Biochemist: The target is a bacterial protein called Pathogenicity locus, or possibly one domain of it: MKMSEQSKKAILKNLQSLTNVGPAIAKKLYLIGIRTPEEAINADPEDLYRRLQEKLGCHVDRCVLYVFRGAKTGRPWPECSDKPKL

The starting nanobody, numbered sequentially along its chain, is: QVQLQESGGGLVQAGGSLRLSCAKSGRTSDIEVSGWFRQAPGKEREFVAAIAWSVPLTNYADSVKGRFTILRDKGMNTAYLQMNSLEPEDTAVYYCAAIRKGNRGPEPWAFWGQGTQVTVSS

Structural biologist: Every structure and every verdict on binding here is computed rather than measured.

Biochemist: Take V55I, in CDR2. Is predicted binding stronger or weaker?

Structural biologist: Much stronger. The starting design has no reliable placement on the target, whereas this mutant settles with its Ile55 against the target's Asp61. The extra carbon may help seat the loop. This mutant becomes the incumbent, the design to beat.

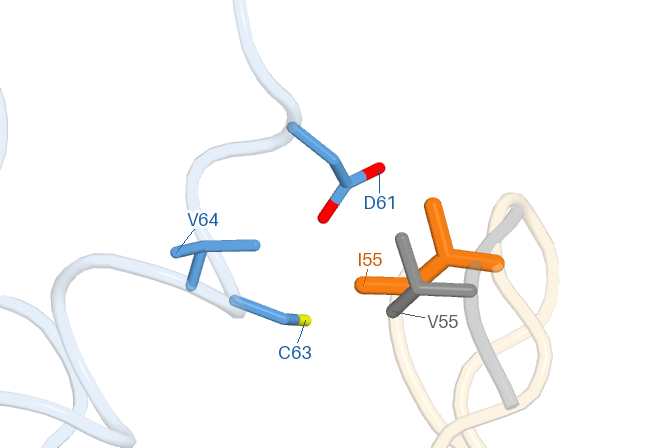
V55I near the target's Asp61, Cys63 and Val64, with the old side chain gray, the new one orange and target residues blue. Throughout, dashed lines are the polar contacts of just the one model drawn; the text follows the consensus of the predictions, so the two can differ.

Biochemist: Do S54R, I55F and T58S together enhance predicted binding?

Structural biologist: No, they reduce it sharply, and the model cannot place the mutant with confidence. In the incumbent's CDR2, Ser54 hydrogen-bonds to the target's Asp61, Ile55 rests against that residue, and Thr58 makes a backbone hydrogen bond to the target's Trp77. Arginine and phenylalanine may be too bulky, but their effects can't be separated.

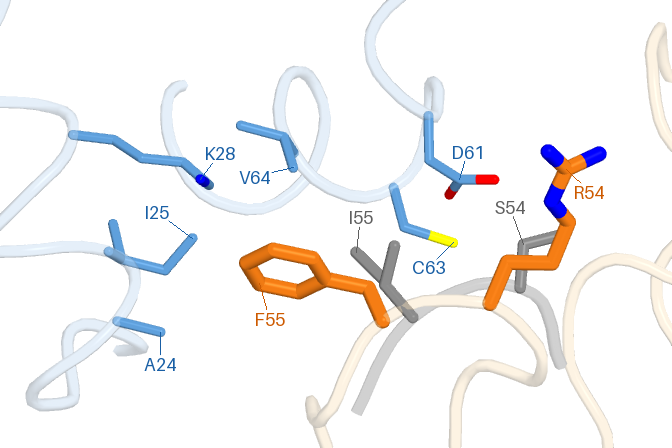
I55F and S54R near the target's Lys28, Asp61 and Val64.

Biochemist: Does modelled binding survive A52P, I55Y and L57I intact?

Structural biologist: No, it weakens greatly, leaving no dependable pose. Besides Ile55, this alters CDR2's Ala52, which touches the target's Cys63, and Leu57, which meets its Cys63, Val67 and Trp77. That largely hydrophobic patch may demand particular shapes, though any of the mutations could be responsible.

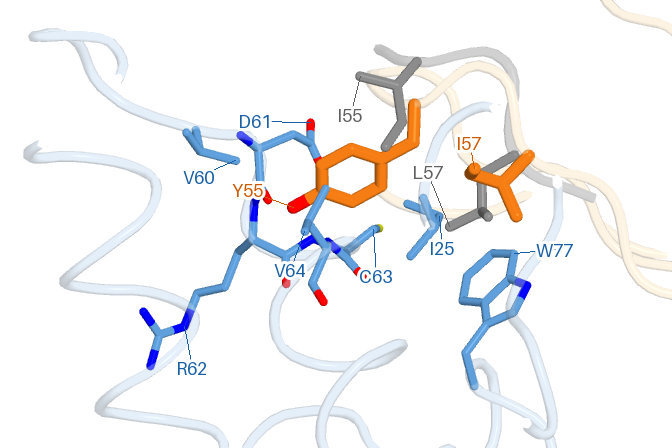
L57I and I55Y laid onto the earlier design's pose, near the target's Asp61, Cys63 and Trp77.

Biochemist: Is the mutant with V33S, A52R and L57V predicted to bind worse than the incumbent?

Structural biologist: Yes, far worse, and its position is uncertain. The incumbent's Val33, in CDR1, lies against the target's Trp77. Serine there and valine at 57 both remove hydrophobic surface, while arginine puts a long charged chain beside the target's Cys63. Each is a plausible cause.

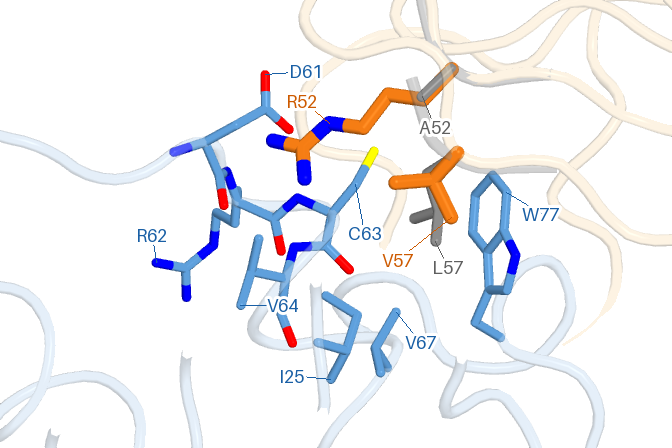
L57V and A52R laid onto the earlier design's pose, near the target's Cys63, Val67 and Trp77.

Biochemist: Would N103G, in CDR3, hurt the binder's grip?

Structural biologist: Yes, it is predicted to weaken binding. Asn103 hydrogen-bonds to the backbone of the target's Asp82, while glycine only grazes Asp82 and Pro84. Losing that bond probably costs something in this setting.

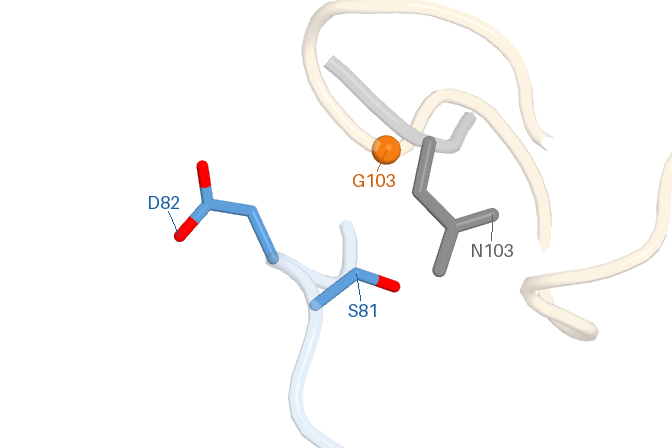
N103G near the target's Ser81 and Asp82.

Biochemist: Pick the word for the predicted binding of S54G: stronger or weaker?

Structural biologist: Stronger. Ser54's hydrogen bond to the target's Asp61 gives way to a faint touch, so the contacts don't explain the gain. Perhaps glycine lets CDR2 bend more comfortably. S54G joins V55I in the new incumbent.

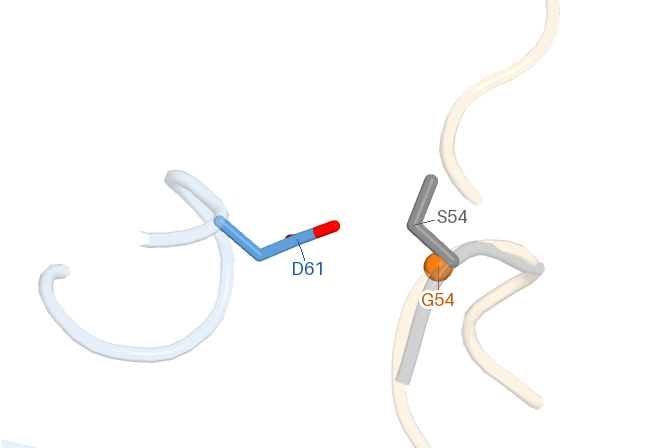
S54G beside the target's Asp61.

Biochemist: Does G105F, in CDR3, enhance binding in the model?

Structural biologist: No, it is essentially unaltered. Glycine and phenylalanine both just skim the target's Pro84, so the ring seems to fit without finding much to hold. The incumbent stays.

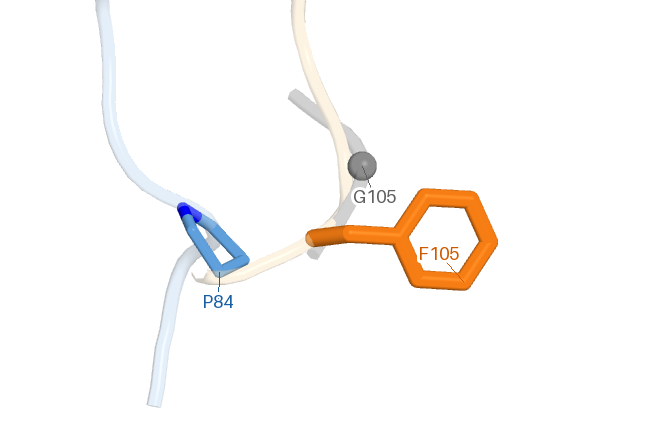
G105F beside the target's Pro84.

Biochemist: Does predicted binding come through I55H intact?

Structural biologist: No, it weakens. Where Ile55 meets only the target's Asp61, histidine lies against Lys28, Asp61 and Val64 and hydrogen-bonds to Lys28. The binder's Ala52 also reaches the target's Trp77, and Leu57 its Ile25 and Val64. Those added contacts don't account for a loss, though burying a polar ring may carry a cost.

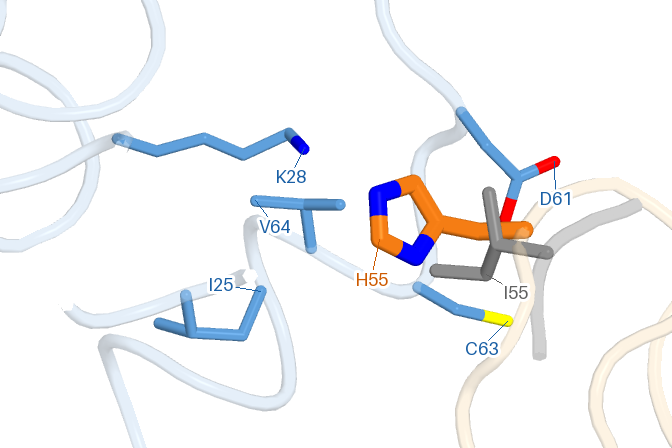
I55H near the target's Lys28, Asp61 and Val64.

Biochemist: Is A52T expected to bind worse than the incumbent?

Structural biologist: Yes, much worse, with no convincing pose. Ala52's methyl group sits against the target's Cys63, and even threonine's modest, branched side chain may not fit there. This mutation stands alone, so position 52 itself appears sensitive.

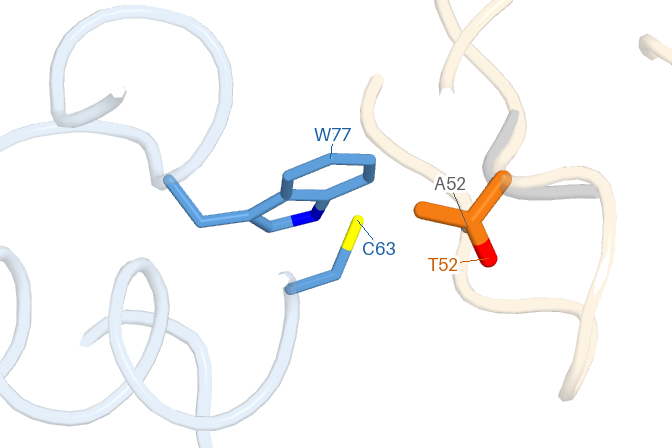
A52T laid onto the earlier design's pose, near the target's Cys63 and Trp77.

Biochemist: Would A52I, R104M and G105I loosen the predicted grip?

Structural biologist: Yes, severely, and the mutant has no settled position. The incumbent's Arg104 and Gly105, in CDR3, merely brush the target's Pro84. Given the threonine result, I suspect isoleucine crowds the target's Cys63 from position 52, but I can't clear the other mutations.

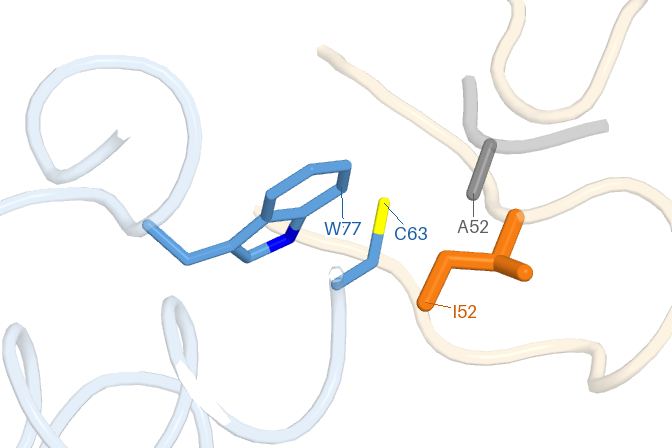
A52I near the target's Cys63 and Trp77.

Biochemist: For E32A, in CDR1, is computed binding stronger or weaker?

Structural biologist: Much weaker, and the pose becomes unreliable. Glu32 lies against the target's Cys63 and Tyr66 and hydrogen-bonds to Tyr66. It is also near the target's Asp61, another negative charge, but keeping those contacts apparently matters more than relieving the repulsion.

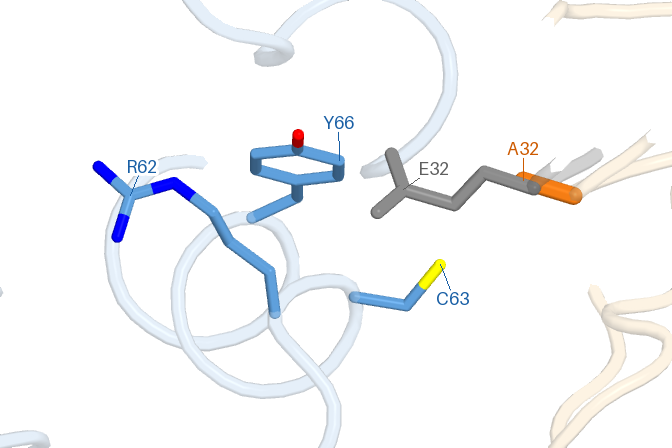
E32A near the target's Arg62, Cys63 and Tyr66.

Biochemist: Do A52M, L57S and N103Y improve predicted binding?

Structural biologist: No, they cut it steeply, and no trustworthy pose emerges. Methionine enlarges position 52, and serine removes the leucine that covers the target's Val67 and Trp77. Asn103 has only a glancing contact with the target's Asp82 in this incumbent, so I suspect the CDR2 mutations, without proof.

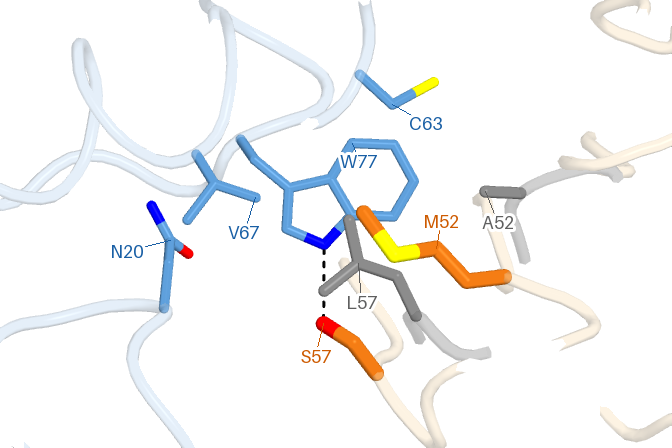
L57S and A52M near the target's Cys63, Val67 and Trp77.

Biochemist: Does modelled binding survive W109L, in CDR3?

Structural biologist: No, it falls a long way. Trp109 only grazes the target's Pro78, and leucine makes no consistent contact. So slight a contact hardly explains the drop; the tryptophan may support the loop's own shape.

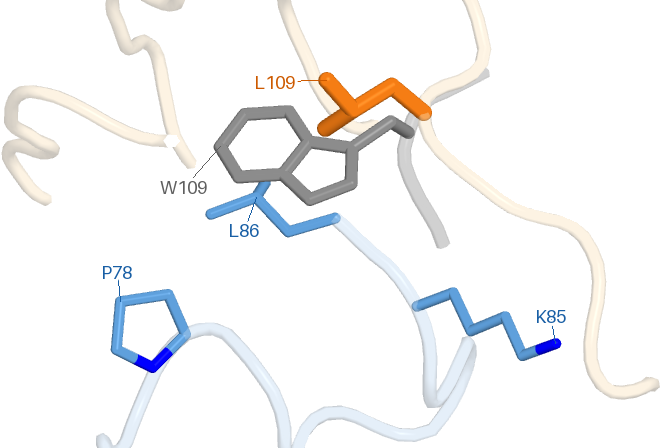
W109L near the target's Pro78, Lys85 and Leu86.

Biochemist: Is G105P predicted to be worse than the incumbent?

Structural biologist: Yes, far worse. Proline skims the target's Pro84 just as glycine does, and the binder's Ile99 even gains contact with the target's Pro78. Since phenylalanine is tolerated here, I would suspect proline's constrained backbone rather than its size.

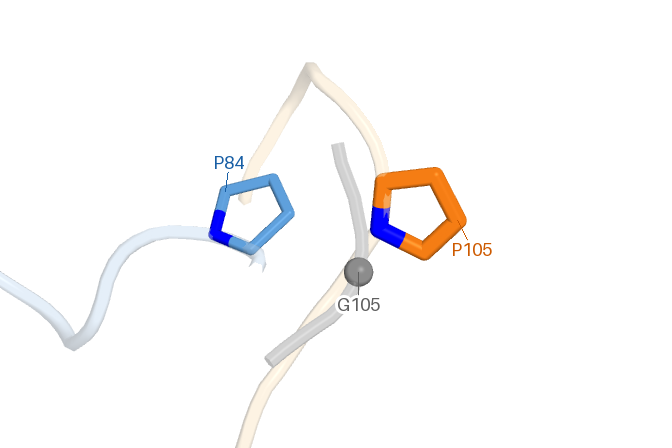
G105P beside the target's Pro84.

Biochemist: Would G54A, T58G and W109Y hurt predicted binding?

Structural biologist: Yes, badly, with the placement left in doubt. Alanine adds a methyl beside the target's Asp61, glycine may loosen the backbone that bonds to its Trp77, and tyrosine shrinks the ring near its Pro78. No single mutation can be blamed.

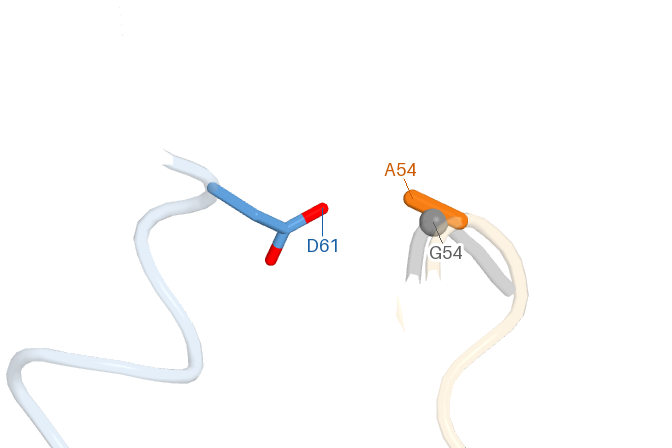
G54A laid onto the earlier design's pose, beside the target's Asp61.

Biochemist: Is P106M, in CDR3, modelled as stronger or weaker?

Structural biologist: Far weaker. Pro106 lightly touches the target's Pro84, while methionine has no lasting contact. Little surface is lost, so the proline's value may lie in holding the loop's shape.

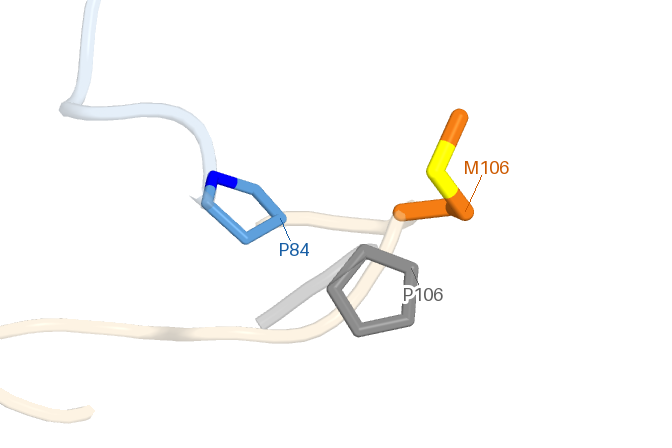
P106M beside the target's Pro84.

Biochemist: Does L57R enhance the computed binding?

Structural biologist: No, it reduces it greatly, and the model finds no secure position. Leu57 nestles against the target's Val67 and Trp77, nonpolar neighbours that would poorly accommodate arginine's charge and length.

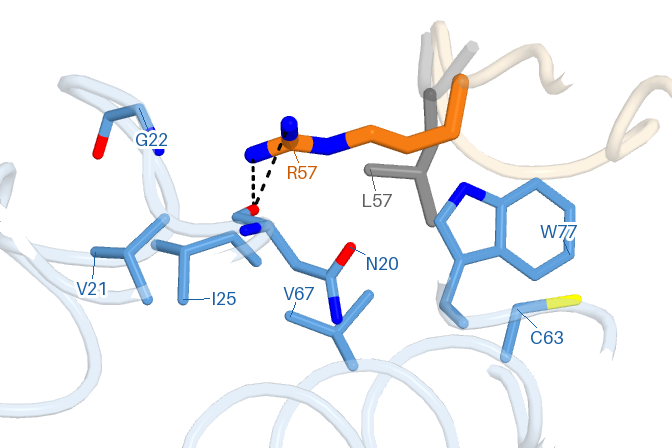
L57R near the target's Cys63, Val67 and Trp77.

Biochemist: Does predicted binding hold up with A50L, T58P and R104K?

Structural biologist: No, it weakens drastically, and the binder lands in a different pose. In the incumbent, CDR2's Ala50 meets the target's Pro78, Thr58 bonds to its Trp77, and Arg104 brushes its Pro84. Now Leu50 rests on the target's Ala10, Pro58 grazes its Asn14, and Lys104 skims its Ile32, Gly33 and Arg35. Leucine's bulk or proline's missing backbone NH might spoil the original fit.

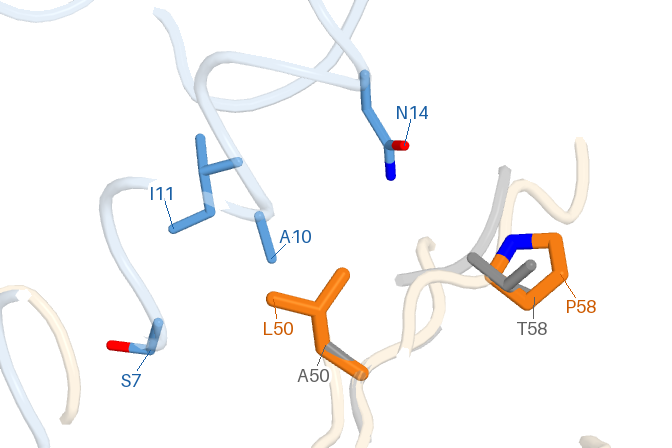
A50L and T58P, with the old binder laid onto the new pose, near the target's Ala10 and Asn14.

Biochemist: Is the mutant with I31V, N103G and G105F predicted to bind worse than the incumbent?

Structural biologist: No, it's better, and all three mutations are kept. Position 31, in CDR1, has no persistent target contact with either side chain. Gly103 brushes the target's Asp82, Lys83 and Pro84, where asparagine brushes only Asp82, and Phe105 skims Pro84 as glycine does. These faint contacts don't explain the gain. N103G alone is harmful in the Ser54 design, but there it removes a hydrogen bond that the Gly54 design already lacks. G105F alone is neutral and I31V is never isolated, so none can take the credit.

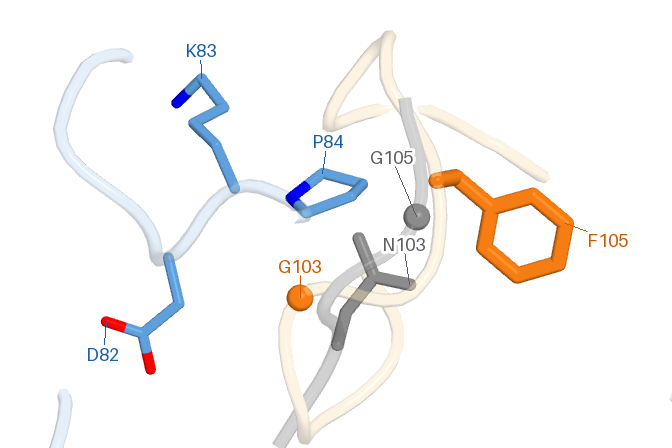
N103G and G105F near the target's Asp82, Lys83 and Pro84.

Biochemist: Which design is best overall?

Structural biologist: That last one, carrying I31V, S54G, V55I, N103G and G105F. It has a confidently modelled interface and is predicted to bind far better than the start: QVQLQESGGGLVQAGGSLRLSCAKSGRTSDVEVSGWFRQAPGKEREFVAAIAWGIPLTNYADSVKGRFTILRDKGMNTAYLQMNSLEPEDTAVYYCAAIRKGGRFPEPWAFWGQGTQVTVSS

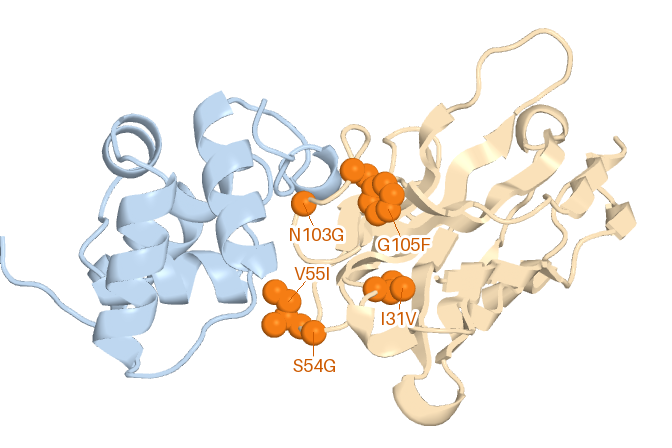
The final complex, with the target pale blue, the binder pale orange and side chains that differ from the start as orange spheres.

Biochemist: So what does this target want from a binder?

Structural biologist: The predictions favor close, mostly hydrophobic coverage of the target's helical residues Cys63, Val67, Trp77 and Pro78, chiefly by CDR2. On the binder, that means small Ala52 against Cys63, Leu57 across Cys63, Val67 and Trp77, and Ile55 beside Asp61, with glycine at 54. Glu32 supplies a hydrogen bond to the target's Tyr66, and Thr58 a backbone bond to its Trp77. The binder's Val33, Ala50, Asn59 and Ile99 complete the cover of Trp77 and Pro78, though none is tested alone.

In CDR3, the predictions favor keeping Pro106 and Trp109, probably for loop shape. They disfavor enlarging Ala52, trimming Glu32, and placing arginine at 57, histidine at 55 or proline at 105. Extra contacts alone are no guarantee of better predicted binding.